Interviewer: What chemical problem does this site pose?

Designer: The target, a bacterial VapC family toxin of a type II toxin-antitoxin system, mixes aromatic rings and prolines with charged side chains and exposed backbone. A binder must cover the greasy parts without leaving buried polar groups unpartnered.

Interviewer: The target sequence is: MPSKNHASALVLDGSVAVAWCFSDEADQYADRIAGAFPSLQAVVPAIWHLEVANALLMGERRKRSLPADTAQWLAYLRSLPVIVECDSVMS

The starting minibinder is: NNNLPIKETILKISKNYINVFFLAEGEGYTISGNALIKKEGDVYVYKAWATYEDSDGGRIIFHYETFTAKSLKEIKKQARKLFKEFIKEILQ

A model of the two together, with the target as the first chain:
């Protein structure tokens, strides 16, 4: 059901969060999404946090980031007020 | 008491946003705080919010506010105070 005002329950995939975590992947769309928290109604797939974790670990192996950065980004992502799809109803 | 250790981290989310992130972990719960900062002209604007999450996956999102400040140093001080107040409020 659509929400009334903005309706915009926006689905985010892992690429948006990955763009936040790596400065060389700056992206205007990802940037606008980051700035819309905490009021944004964002929906993420059930595996979203794991997908981003895998990308961050890959970045470590490619020397794009440090292991301490990965832990910090994962804690940050868990702190975002997102709705995880596939919780208890229909999904 | 309220001596829960607080980790503070600065995250550069993009060229436009910096987030001061606070993390406090207790037995069976986590409290997180965020101050999302953007420079607008000669001032900084930031939004602050906190999240409590227990081990059962229950989440409470507390309080968010928008402020302006002239320096990142001032924002970090203000945001840390807000986070400590949220911890007291959540755990009391």
């Amino acid at each position: 059901m659509p929400s009334k005002n903005h309706a915009s329950a926006l689905v985010l995939d892992g690429s948006v969060a990955v763009a936040w975590c790596f400065s060389d992947e700056a992206d205007q769309y990802a940037d606008r999404i980051a700035g819309a928290f905490p009021s944004l109604q964002a929906v993420v797939p059930a595996i979203w946090h794991l997908e981003v974790a895998n990308a961050l670990l890959m970045g470590e192996r490619r020397k794009r980031s440090l292991p301490a950065d990965t832990a910090q980004w994962l804690a940050y992502l868990r702190s975002l007020p997102v709705i995880v799809e596939c919780d208890s109803v229909m999904s | 008491n309220n001596n829960l250790p607080i980790k503070e981290t600065i995250l550069k989310i993009s060229k436009n946003y910096i987030n001061v992130f606070f993390l406090a972990e207790g037995e069976g719960y986590t409290i997180s705080g965020n101050a999302l900062i953007k420079k607008e002209g000669d001032v900084y604007v930031y939004k602050a919010w906190a999240t409590y999450e227990d081990s059962d996956g229950g989440r409470i999102i507390f309080h968010y506010e928008t402020f302006t400040a002239k320096s990142l140093k001032e924002i970090k001080k203000q945001a840390r105070k807000l986070f400590k107040e949220f911890i007291k409020e959540i755990l009391q």

What kind of evidence do we have?

Designer: All structures and outcomes here are computed, with no experimental check. Each trial makes substitutions in the best binder so far, called the reference.

Interviewer: Does R59W with H63I bind more tightly or more loosely than the start?

Designer: More tightly, the predictions say, so both carry forward. W59 keeps arginine's hydrogen bond to the target's R78 backbone and trades the one to L80 for packing against L80 and P81. I63 reaches target P38, where histidine had no steady contact. The added nonpolar contact plausibly outweighs the losses, which include binder T51's bond to target S79.

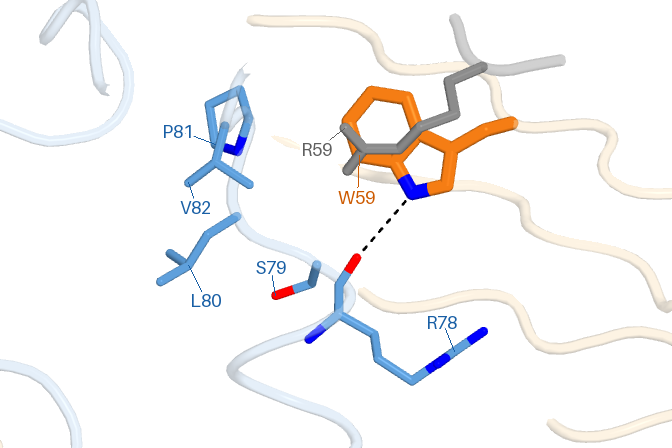
R59W beside target R78, L80 and P81, with the old side chain gray, the new orange and target residues blue. Only one of the repeated predictions is pictured each time, with dashes for its possible hydrogen bonds; the description keeps to bonds found in a majority of the models.

Interviewer: Should L36S with W49F count as an upgrade or a downgrade?

Designer: A large predicted downgrade, with no reliable bound arrangement. In the reference, L36 rests on target G35, while W49 covers target F37, P38 and L80 and bonds to the S79 backbone. Phenylalanine's side chain cannot make that bond, though either substitution could be responsible.

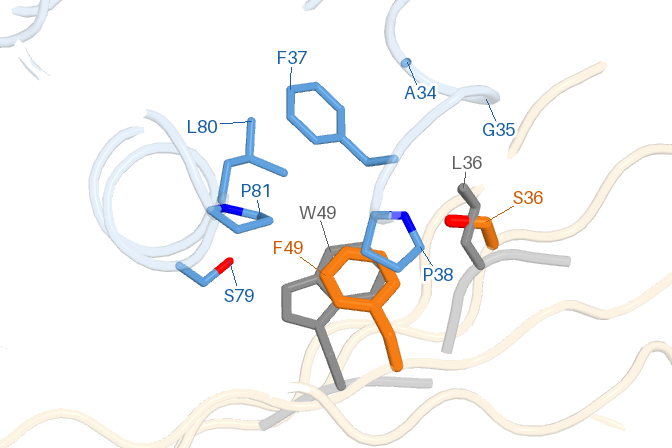
W49F and L36S near target G35, F37, P38 and S79.

Interviewer: With N19D and I63D, does the binder hold on as well as before?

Designer: No, it is predicted to hold less well. D19 sits closer against target Y76, but D63 only grazes target P38, which binder K47 also leaves. A carboxylate probably suits that proline ring less than isoleucine does.

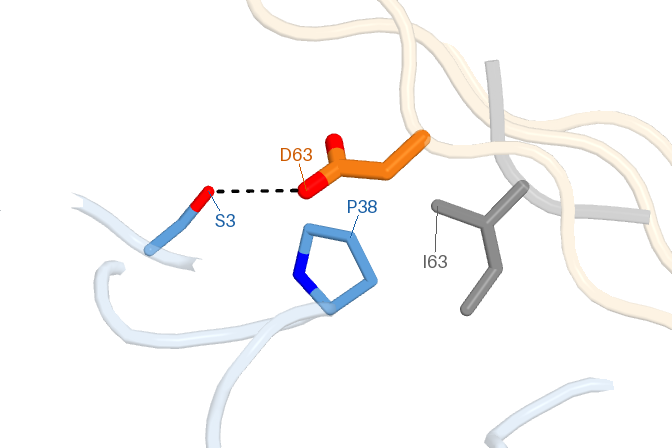
I63D near target S3 and P38.

Interviewer: Describe how T9E with F21Y binds compared with the reference.

Designer: Far more weakly, as modelled. E9 preserves threonine's contacts with target Q72. Y21 keeps target A75 but loses Y76, and binder W49 slips off target F37. The added hydroxyl may displace the ring, but its effect is not isolated.

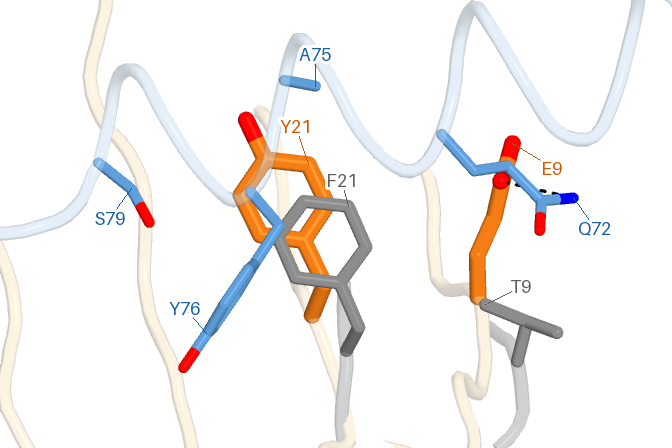
F21Y and T9E near target Q72, A75 and Y76.

Interviewer: Does W59R with I63P improve or worsen binding?

Designer: It worsens predicted binding. R59 bonds to the target backbone at R78 and L80 but gives up tryptophan's packing, and P63 loses target P38. This again suggests that covering the target's prolines matters.

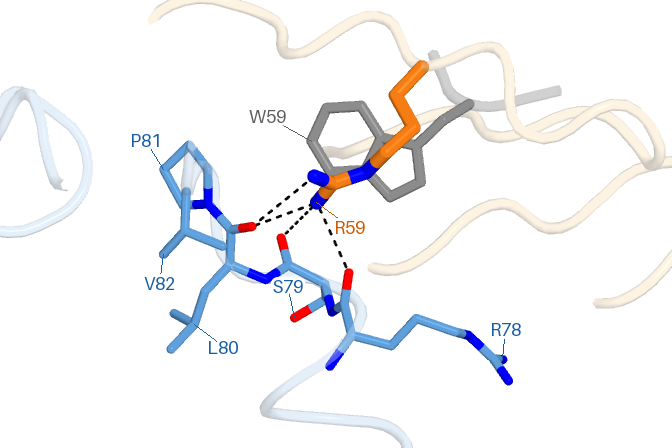
W59R beside target R78, L80 and P81.

Interviewer: Should I be worried or hopeful about L11V with W49M?

Designer: Worried: binding is predicted to worsen sharply, and the binder cannot be placed with confidence. Valine shortens the side chain lying against target W73 and Y76, while methionine lacks W49's broad ring and hydrogen bond donor. Either loss could matter.

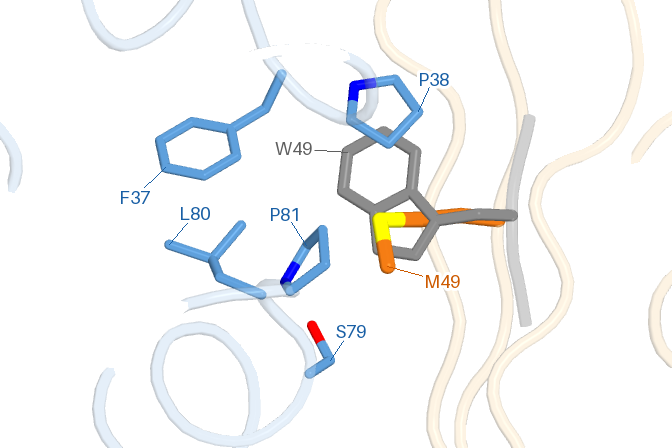
W49M laid onto the reference pose, near target F37, P38 and L80.

Interviewer: Is binding tighter or looser with I13D and Y17L?

Designer: Much looser by prediction, without a dependable pose. In the reference, I13 nestles among target W20, W73 and Y76, and Y17 lies on target G35. Aspartate is probably costly to bury among those rings, and leucine may cover the glycine less well.

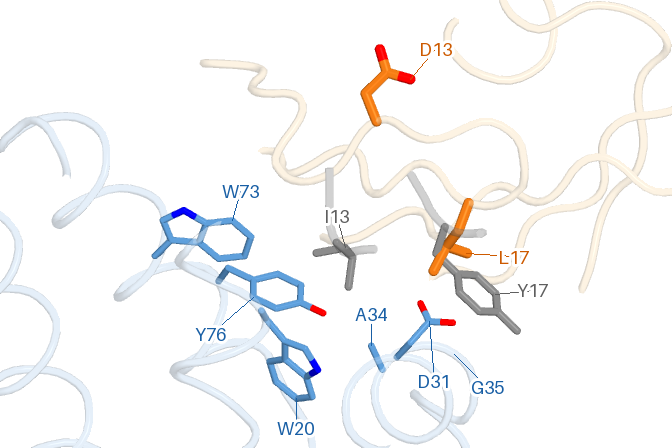
I13D and Y17L laid onto the reference pose, near target W20, G35, W73 and Y76.

Interviewer: Is I13L with T51Y a step up or down?

Designer: A large computed step down. L13 keeps target W73 and Y76 but exchanges W20 for A34, while Y51 touches target S79 as threonine did. Tyrosine may be too bulky there, but these modest contact changes don't explain the size of the drop.

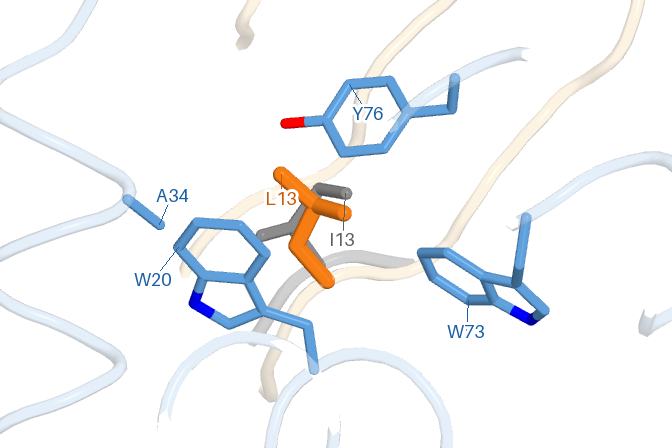
I13L among target W20, A34, W73 and Y76.

Interviewer: Does the binder grip as well with W49L and I61M?

Designer: No, its predicted grip is far weaker, and its placement uncertain. Leucine is nonpolar but cannot reproduce W49's flat surface or its bond to target S79. Replacing I61, which rests against target P81, may also contribute.

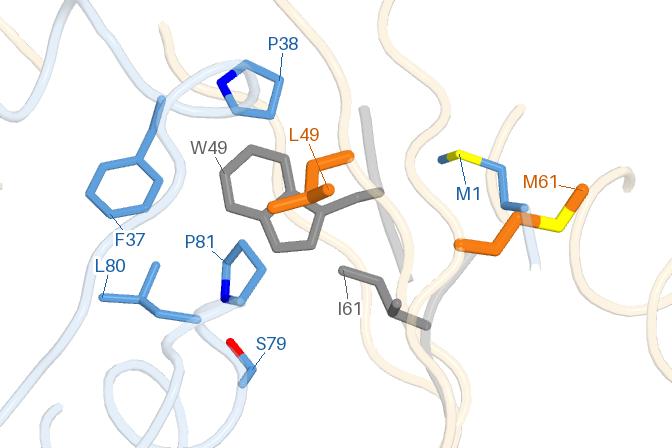
W49L and I61M near target F37, P38, S79 and P81.

Interviewer: How does F21Y with E53D compare with the reference?

Designer: It is expected to bind more weakly. Y21 again loses target Y76, this time touching A75 and S79. D53 loses glutamate's salt bridge to target R78, presumably because it is one carbon shorter.

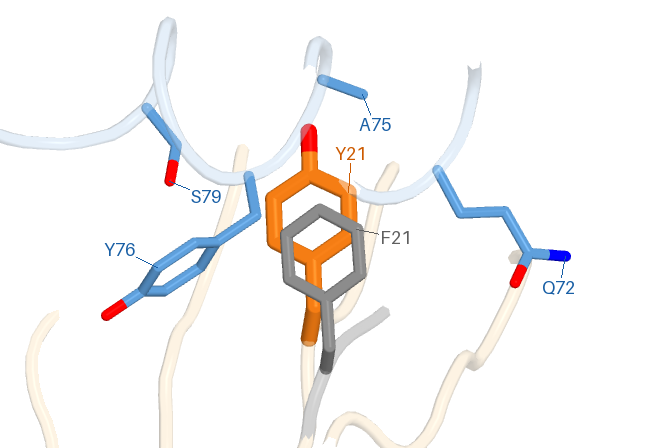
F21Y near target A75, Y76 and S79.

Interviewer: Does E53W with F62K help or hurt?

Designer: It helps predicted binding, and both substitutions join the reference. W53 trades the salt bridge for packing across target A75, R78 and S79, and binder T51 regains its bond to the S79 backbone. Position 62 has no steady target contact before or after, so tryptophan is the likelier contributor, though that is unproven.

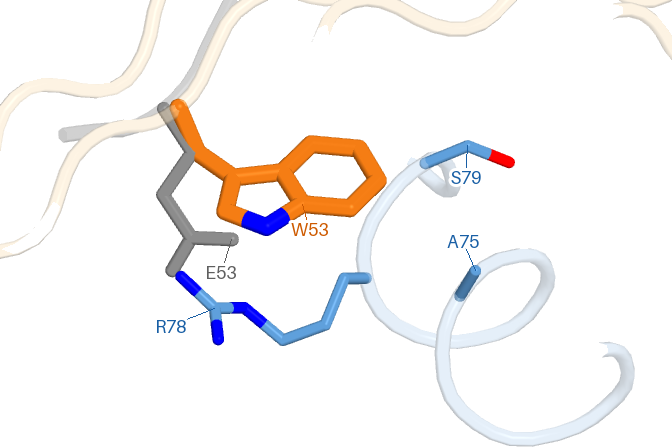
E53W beside target A75, R78 and S79.

Interviewer: Is I13R with N16I cause for concern or for hope?

Designer: Hope: it is predicted to enhance binding, and both are kept. I16 packs against target D31 and R32, where the reference's asparagine had no stable contact. R13 leaves the aromatic cluster, but neighbouring binder K12 now touches target W73, bonds to the W20 backbone and forms a salt bridge with D31. This rearrangement apparently outweighs losing binder K47's backbone bonds to target G35 and F37, and W59's contact with target L80.

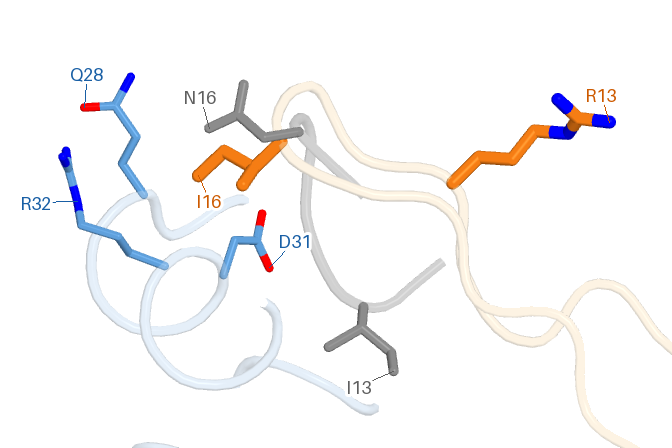
I13R and N16I near target Q28, D31 and R32, with the old binder laid onto the new pose.

Interviewer: Does L11T with I16N tighten or loosen binding?

Designer: It loosens modelled binding. T11 keeps only W73 of leucine's target partners Q72, W73 and Y76. N16 lets go of target D31 and R32, and binder K12 loses its salt bridge. Binder K47 recovers its backbone bonds, seemingly too little to compensate.

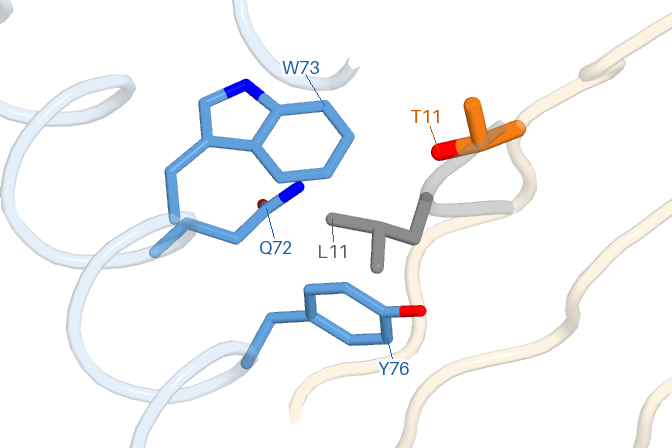
L11T near target Q72, W73 and Y76.

Interviewer: Would you call N34S with W53E an upgrade or a downgrade?

Designer: A large predicted downgrade. Binder N34 lies against target Y76 and bonds to S79, whereas serine merely brushes Y76. E53 gives up tryptophan's packing without restoring the salt bridge to target R78. Binder K12 also loses its polar contacts as R13 moves against the target's tryptophans.

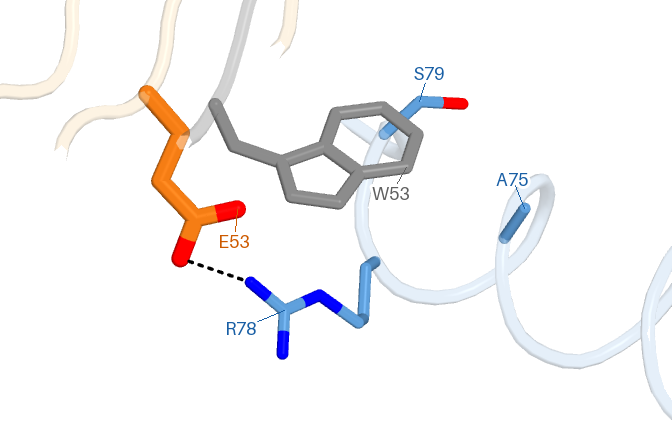
W53E beside target A75, R78 and S79.

Interviewer: Does L11I with F21M hold on as well as the reference?

Designer: Yes, about as well by prediction, so the reference stays. I11 keeps all of leucine's partners, and M21 retains target Q72 and Y76 while losing A75. Both positions seem to accept another sizeable nonpolar side chain.

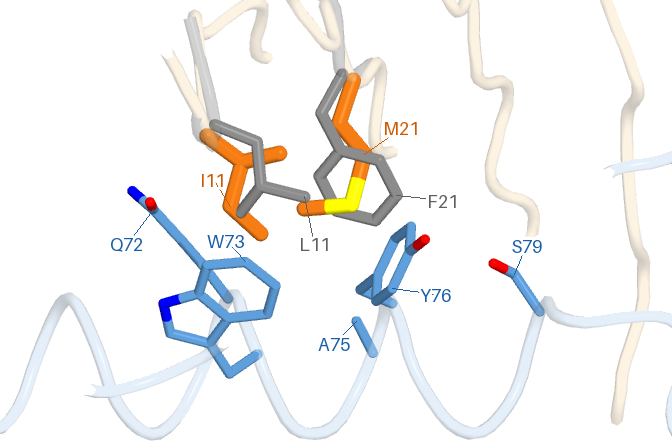
L11I and F21M near target Q72, W73, A75 and Y76.

Interviewer: Describe binding with S32N and N34T.

Designer: It is computed to be far weaker. Binder N32 makes fuller contact with target S79, but T34 loses the hydrogen bond to that serine and the packing against target Y76. Binder T9 and T51 lose hydrogen bonds too. Both replacements of N34 are shorter, suggesting that its reach matters, although neither comes alone.

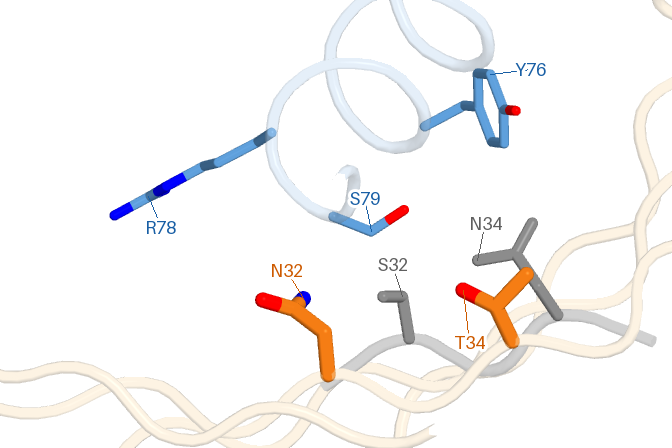
N34T and S32N near target Y76, R78 and S79.

Interviewer: Does L36Q with K47E improve or worsen things?

Designer: Neither; the prediction looks neutral, and the reference stands. Q36 replaces leucine's packing with hydrogen bonds to the target backbone at A34, G35 and F37, while E47 touches target P38 as lysine did. The new bonds may only repay the cost of shedding water and of contacts lost elsewhere.

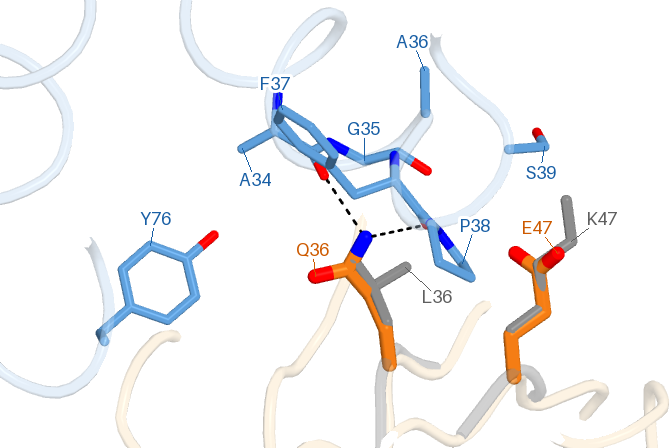
L36Q and K47E near target A34, G35, F37 and P38.

Interviewer: Should F21Y with W49V worry or encourage me?

Designer: Binding is predicted to worsen greatly, leaving no trustworthy pose. Valine is probably too small to span target F37, P38, L80 and P81 as W49 does. F21Y also appears in other weakened variants, so it may share the blame.

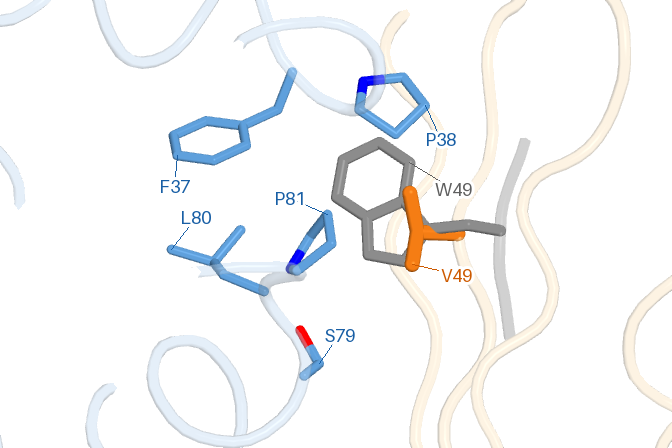
W49V laid onto the reference pose, near target F37, P38, L80 and P81.

Interviewer: Which design comes out best overall?

Designer: The one carrying I13R, N16I, E53W, R59W, F62K and H63I. It is predicted to bind far better than the start, with a confidently modelled interface.

Its sequence is: NNNLPIKETILKRSKIYINVFFLAEGEGYTISGNALIKKEGDVYVYKAWATYWDSDGGWIIKIYETFTAKSLKEIKKQARKLFKEFIKEILQ

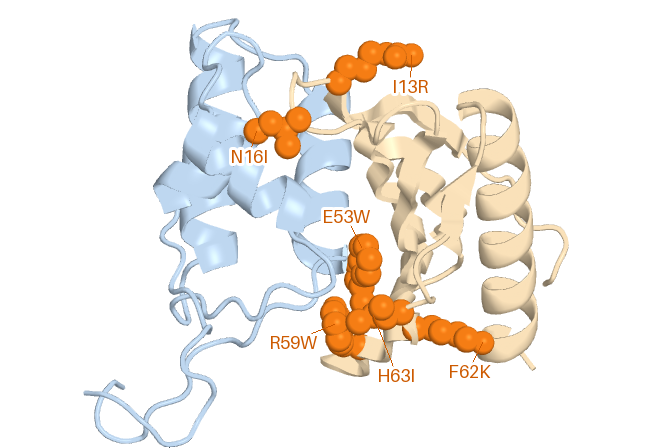
The final complex, with the target pale blue, the binder pale orange and side chains that differ from the start as orange spheres.

Interviewer: What does this target want from a binder?

Designer: Since substitutions come in pairs, single-position lessons are inferences. The predictions favor tryptophan at binder position 49, bridging the target loops around P38 and P81, with isoleucines at 61 and 63 covering those prolines and tryptophans at 53 and 59 around target R78. They also favor sizeable nonpolar side chains at 11 and 21 against target Y76, asparagine at 34 bonding to target S79, and R13 together with I16, a setting in which binder K12 pairs with target D31. Positions 36 and 47 look more permissive.

They argue against shrinking binder residues 49 or 34, and against aspartate at 13 or 63, threonine at 11 and tyrosine at 21. Overall, they favor broad nonpolar coverage supported by well-placed hydrogen bonds.